# A nanobody against a TfoX N-terminal domain-containing protein

The starting design was a nanobody set against a TfoX N-terminal domain-containing protein from Hyphomicrobiales. Every structure and binding effect described here was computed, not measured.

Target sequence: MDNAAIEEMFETLGPVTIKRMFGGKGVYFEGVIFALEVDGEILLKGDDRTGPTFEAAGSRRWAYDGKGKPVKMPYWSIPEEAYDDPDEMARWVRLAYEAALRAKT

Starting nanobody: QVQLVESGGGMVQPGGSLRLSCAASGFTDDDYIDHWVRRAPGKGPEWVSTIFYLLGFSYYADSVKGRFTISRDNAKNTLYLQMNSLKPEDTALYYCAKRKSISPSGSGRFDYWGQGTQVTVSS

Computed backbone of the complex, before any changes:
């Protein structure tokens, strides 16, 4: 997914910074990482508060395949319905940024 | 060319501590996923720990959780493993390994490995 498409997706949050990382991209707002791009898929930061909300909407929690046992990471796929609904996309993006702020402590 | 060199292994009694280092040279990026992997005599590789430095997240095998701590000094491009409360079953050749991508299409492989440092825990 190119940087312009990522910047547009997150436009309602504000100007984001995109950094290459882990063979994909990290997305930052005001110095706080809140999303990843991996193999063309955007993953949003979540936590114990928001994870159930993502999953109830059909989102998949991303797992890193370490040798032995997969490691569940605090990132979820965007609910598919959000791609056709700008207000829903904005809501999920805000939830991700808020979770990222809580993790920063 | 890139290189990973482990050090800090040795012989220690049960309950003792060791700190392993992995010096990385020739790497221009800091966006790799760093791992410690060990190989006990006559056994295959066993994953020990992973650090996602840029995400501030670390993860451990159940067998070492609470006893081992992975860390990274990004300025020195050096990975560490602090090993406390060592047990005889921790005896192994310890490797650091780097993976470039979190993509599932490349899962299960490390892109770079060191040569290992021996840890021996015995009375």
């Amino acid at each position: 997914m190119d940087n312009a498409a990522i910047e547009e997706m997150f436009e309602t949050l504000g100007p984001v910074t995109i950094k290459r990382m882990f063979g994909g991209k990290g997305v930052y707002f005001e110095g706080v990482i809140f999303a990843l791009e991996v193999d063309g898929e955007i993953l949003l930061k979540g936590d114990d508060r928001t994870g159930p909300t993502f999953e109830a909407a059909g989102s998949r929690r991303w797992a890193y395949d370490g040798k032995g046992k997969p490691v569940k990471m605090p990132y979820w796929s965007i609910p598919e319905e959000a791609y056709d609904d700008p207000d829903e996309m904005a809501r999920w993006v805000r939830l991700a940024y808020e979770a990222a702020l809580r993790a920063k402590t | 060319q890139v290189q990973l060199v482990e050090s800090g292994g040795g012989m220690v009694q049960p309950g003792g501590s060791l700190r392993l280092s992995c010096a990385a040279s020739g790497f221009t990026d800091d966006d790799y996923i760093d791992h410690w992997v060990r190989r006990a005599p006559g056994k295959g590789p066993e994953w020990v720990s992973t650090i996602f430095y840029l995400l501030g997240f670390s993860y451990y095998a159940d067998s070492v959780k609470g006893r081992f701590t992975i860390s990274r000094d990004n300025a020195k491009n050096t990975l560490y493993l602090q090993m406390n409360s060592l047990k005889p079953e921790d005896t192994a050749l310890y490797y650091c390994a780097k993976r470039k991508s979190i993509s599932p299409s490349g899962s299960g492989r490390f892109d770079y490995w060191g040569q290992g440092t021996q840890v021996t825990v015995s009375s």

Numbering runs sequentially along each chain, without an antibody scheme, and residues are the binder's unless assigned to the target.

The nanobody sat mainly on target loops, around target F22 and Y64. I33 in CDR1, F52 in CDR2 and I102 in CDR3 packed against both rings. L54 and L55 also covered target F22, while H35 and R99 hydrogen-bonded to target Y64. Backbone hydrogen bonds joined D31 and I102 to target F22, and K100 to target G23.

## 1. D31→S, L55→G, S107→N

With D31→S, L55→G and S107→N, predicted binding was far weaker, and no reliable pose emerged. D31 had lain against target M21, L55 against target F22 and L36, and S107 against target D65. Stripping away the leucine's hydrophobic surface may have mattered, but its effect was not isolated.

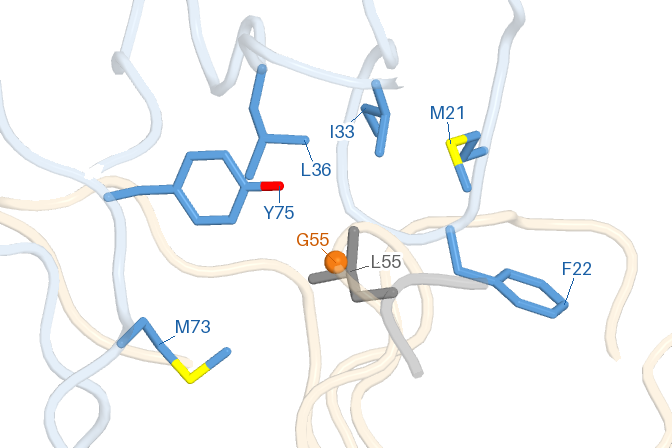
L55→G, with the old side chain gray, the new residue orange and target residues, including F22 and L36, blue. Here and below, any dashes link polar atoms that lie close in one sampled model; a bond that most other predictions lack is treated as absent in the text.

## 2. Y59→L

Y59→L left predicted binding about the same and was not kept. In CDR2, leucine preserved the tyrosine's contact with target V71 and added target M73, so the ring seemed dispensable. Framework W47 also reached target V71, while S107 let go of target D65.

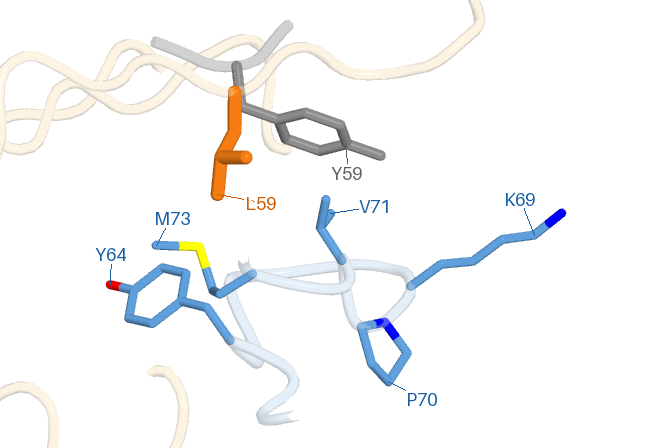
Y59→L beside target V71 and M73.

## 3. Y32→I

The Y32→I candidate ranked lower. Either residue only grazed target F22, yet H35 lost its hydrogen bond to target Y64, and S107 its contacts with target D65. The tyrosine may support the interface indirectly by shaping CDR1.

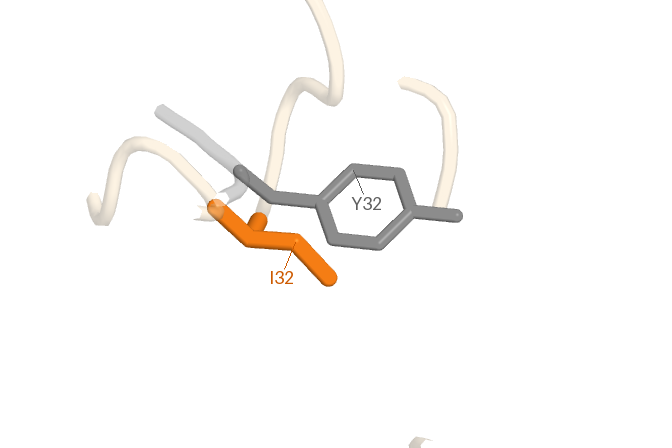
Y32→I, with no target residue near enough to draw.

## 4. I102→L

I102→L made no appreciable difference to predicted binding, and isoleucine stayed. Leucine kept the backbone bond and the same packing against target F22, V38, W62 and Y64, suggesting that this hydrophobic pocket tolerates either branching pattern.

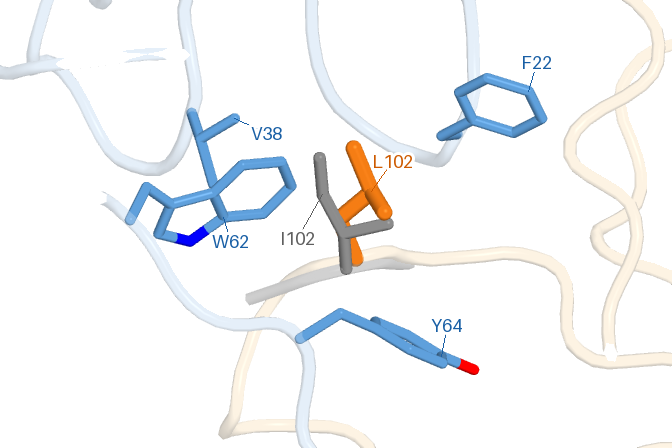
I102→L among target F22, V38, W62 and Y64.

## 5. I102→M

I102→M gave a better predicted binder, which became the working design. Methionine held the backbone bond and the packing against target F22, V38 and W62, but traded target Y64 for target L36. Its longer, flexible chain may fit the pocket more comfortably. The gain came despite S107 parting from target D65.

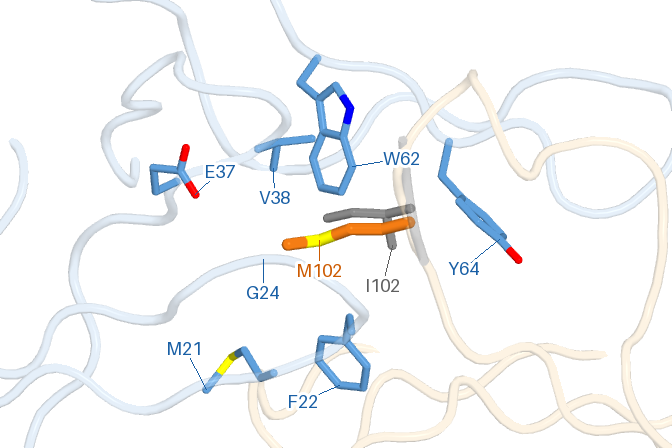
I102→M among target F22, V38, W62 and Y64.

## 6. F52→Y, L54→I, P104→S

Combining F52→Y, L54→I and P104→S made the modelled interaction far weaker, with no dependable placement. F52 had nestled among target F22, Y64 and M73, and L54 against target M21 and F22, whereas P104 only brushed target D39. Disturbed CDR2 packing is a plausible cause.

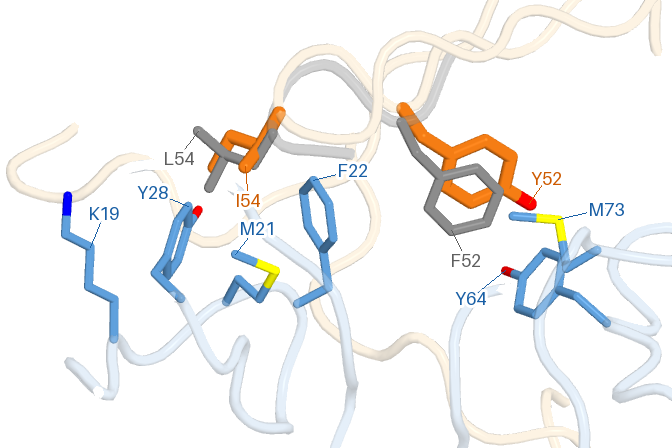
L54→I and F52→Y near target M21, F22, Y64 and M73.

## 7. M102→D

The M102→D candidate was predicted to bind far more weakly, and its pose was uncertain. Methionine had lain among target F22, L36, V38 and W62. Burying a carboxylate there probably costs its hydration without supplying a compensating charge.

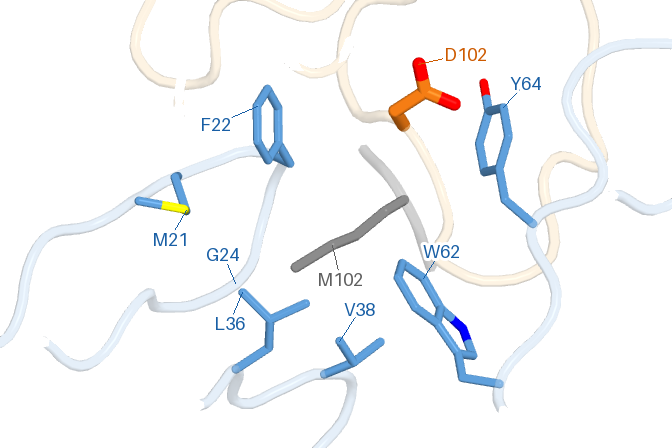
M102→D laid onto the earlier design's pose, among target F22, L36, V38 and W62.

## 8. F52→W, L55→F, Y59→L

Together, F52→W, L55→F and Y59→L ranked far lower and yielded no trustworthy complex. Y59→L had been neutral in the starting design, so suspicion falls on the enlarged side chains at 52 and 55, where both originals already touched target F22.

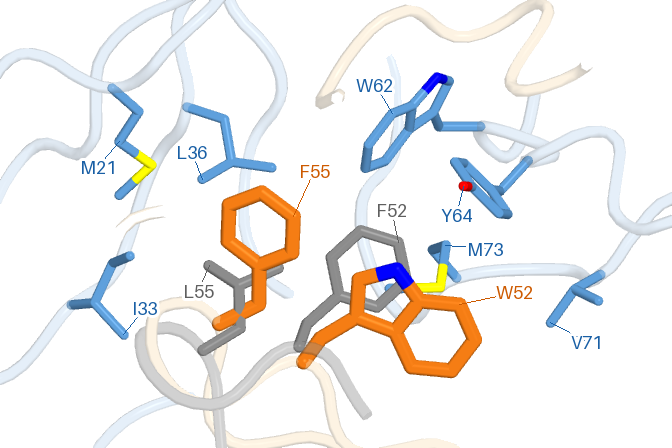
L55→F and F52→W near target L36, Y64 and M73.

## 9. F52→Y

F52→Y alone made predicted binding far weaker, leaving no credible pose. The added hydroxyl may find neither room nor a hydrogen-bond partner among target F22, Y64 and M73. This substitution would suffice to explain candidate 6, though it does not clear the others made there.

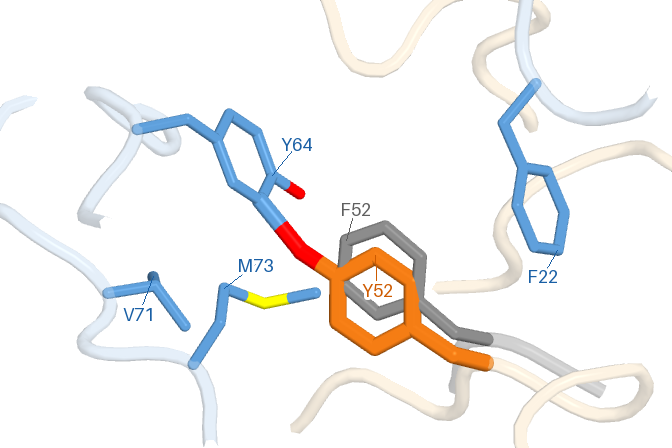
F52→Y beside target F22, Y64 and M73.

## 10. D31→V

With D31→V the design ranked about level, and aspartate was retained. Valine kept the contact with target M21 and the backbone bond to target F22, and added packing on the latter; W47 lost target K67. A backbone bond needs no particular side chain, which may explain the tolerance.

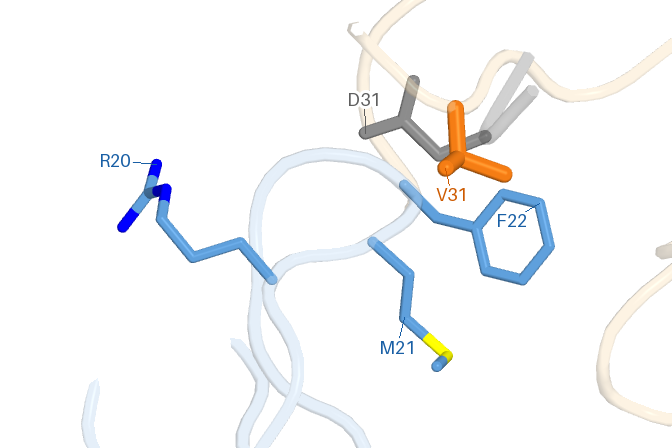
D31→V beside target R20, M21 and F22.

## 11. Y32→T, S101→M, S103→G

Y32→T, S101→M and S103→G produced a poorer predicted binder. Position 101, previously peripheral, now packed against target M21, L36 and W62 and took over the backbone bond to target F22. T32 also settled against target F22, but M102 and L54 lost their hold on it, and G103 lacked the serine's hydrogen bond to target D39. CDR3 seems to have shifted, giving up more than it gained.

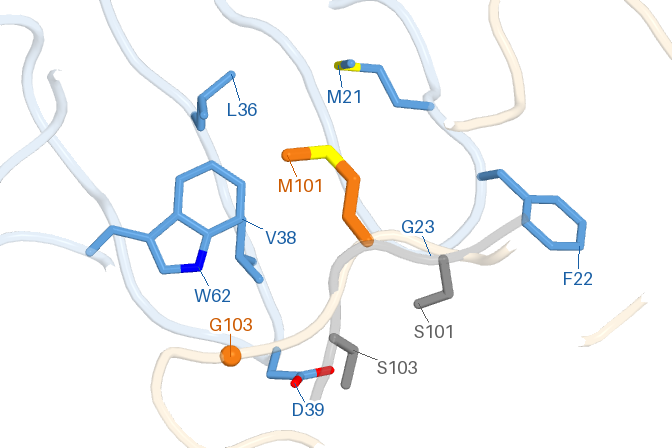
S101→M and S103→G near target F22, L36, D39 and W62.

## 12. F52→W

On its own, F52→W ranked far lower, and the nanobody could not be placed with confidence. The indole is probably too bulky for the space among target F22, Y64 and M73, which could also account for candidate 8.

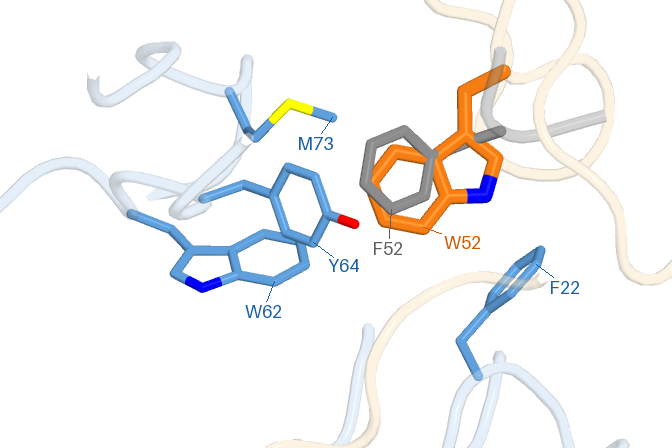
F52→W among target F22, W62, Y64 and M73.

## 13. S101→T

Predicted binding was essentially unchanged by S101→T, which was not carried forward. Serine had skimmed target F22, G23 and Y64, whereas threonine hydrogen-bonded to the backbone of target F22. That bond may merely have replaced one to water.

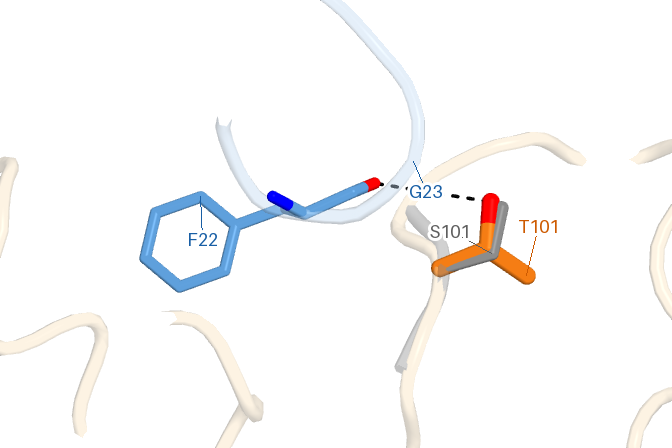
S101→T beside target F22 and G23.

## 14. I33→V, L55→F, F57→V

The candidate carrying I33→V, L55→F and F57→V was a far poorer predicted binder, without a settled pose. It shortened side chains that had touched target F22 and Y64 (I33) and target M73 and P74 (F57), while enlarging L55 beside target L36. Either gaps or crowding could be responsible.

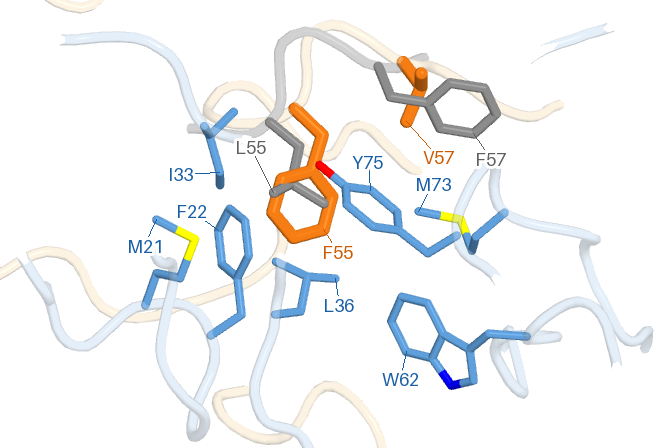
L55→F and F57→V near target F22, L36 and M73.

## 15. F52→I, M102→Y, S107→H

After F52→I, M102→Y and S107→H, the modelled interaction got far weaker and no convincing arrangement remained. S107 had no lasting target contact, so the likelier causes lie around target F22: a ring removed at 52, a rigid one introduced at 102, or both.

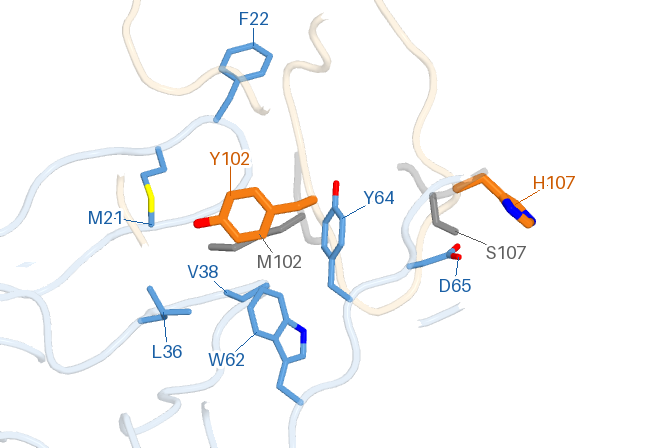
M102→Y and S107→H near target F22, W62 and D65.

## 16. T50→I, G106→S, F110→Y

With T50→I, G106→S and F110→Y, predicted binding was far stronger, and all three entered the working design. I50 packed against target Y64, which threonine had hardly reached. Position 106 still made no steady contact, and Y110 only grazed target G66 and K67, where phenylalanine had packed on the lysine.

Elsewhere, D31, L55 and F57 gained packing on target F22, M21 and Y75 respectively, while W47 lost target K67. Better hydrophobic cover for target Y64 is an attractive explanation, but no substitution here was tested alone.

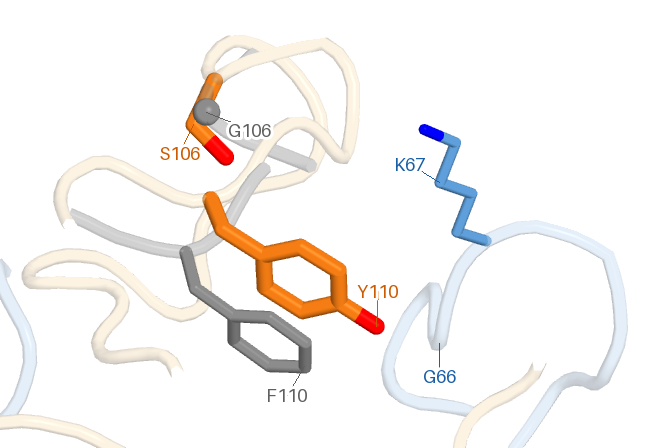
F110→Y and G106→S with target G66 and K67.

## 17. F57→A, S105→A, S107→G

The F57→A, S105→A and S107→G candidate was predicted to bind more tightly and became the working design. A57 gave up packing on target M73, P74 and Y75, A105 lost a glancing contact with target D39, and position 107 remained unengaged. L55 also lost target L36. These contacts do not explain the gain.

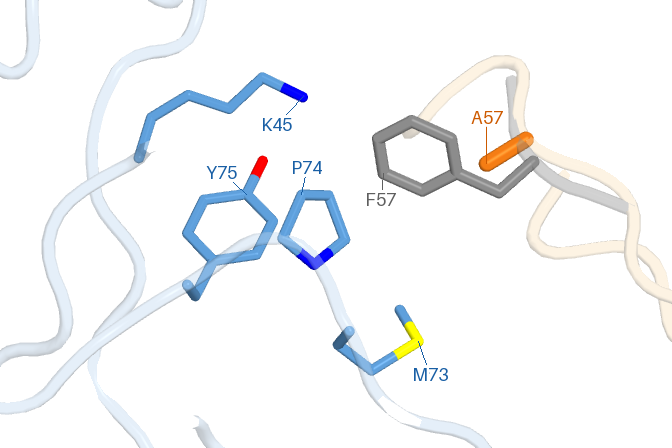
F57→A near target M73, P74 and Y75.

## The final design and what the target wants

Candidate 17 was the best overall, ranking far higher than the start, with a confidently predicted interface. It carried T50→I, F57→A, I102→M, S105→A, G106→S, S107→G and F110→Y.

Final sequence: QVQLVESGGGMVQPGGSLRLSCAASGFTDDDYIDHWVRRAPGKGPEWVSIIFYLLGASYYADSVKGRFTISRDNAKNTLYLQMNSLKPEDTALYYCAKRKSMSPASGGRYDYWGQGTQVTVSS

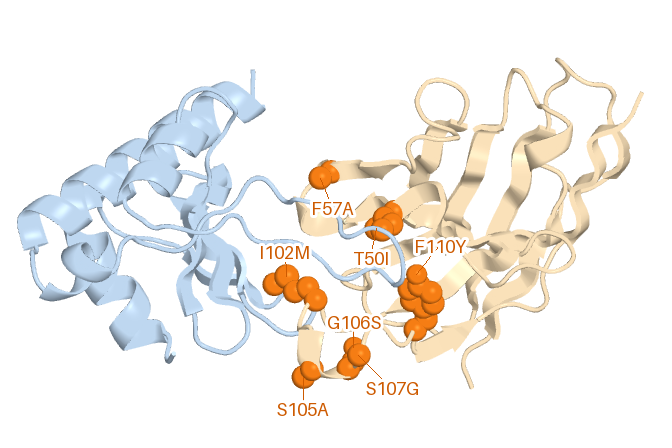
The final complex, with the target pale blue, the binder pale orange and side chains that differ from the start as orange spheres.

The predictions favor a close hydrophobic fit around target F22 and Y64, supplied by I33, I50, F52, L54, L55 and M102. At 52 they favor phenylalanine, since even its aromatic relatives ranked far lower. At 102 they favor a nonpolar chain, with methionine ahead of isoleucine or leucine. In the final model M102 again touched target Y64 rather than target L36, so its advantage cannot be tied to that earlier exchange.

Polar contacts surround this core. H35 and R99 hydrogen-bond to target Y64, S103 to target D39, and the CDR3 backbone to target F22 and G23. In the final model, Y110 also bonded to the backbone of target G66, and framework D62 formed a salt bridge with target K69.

Positions 31, 57 and 59 appear to allow some freedom. The predictions favor keeping Y32 and, less certainly, a small residue at 101. They argue against extra bulk or a hydroxyl at 52 and against negative charge at 102. Replacing L55 also looks risky, although it was only ever changed alongside other residues.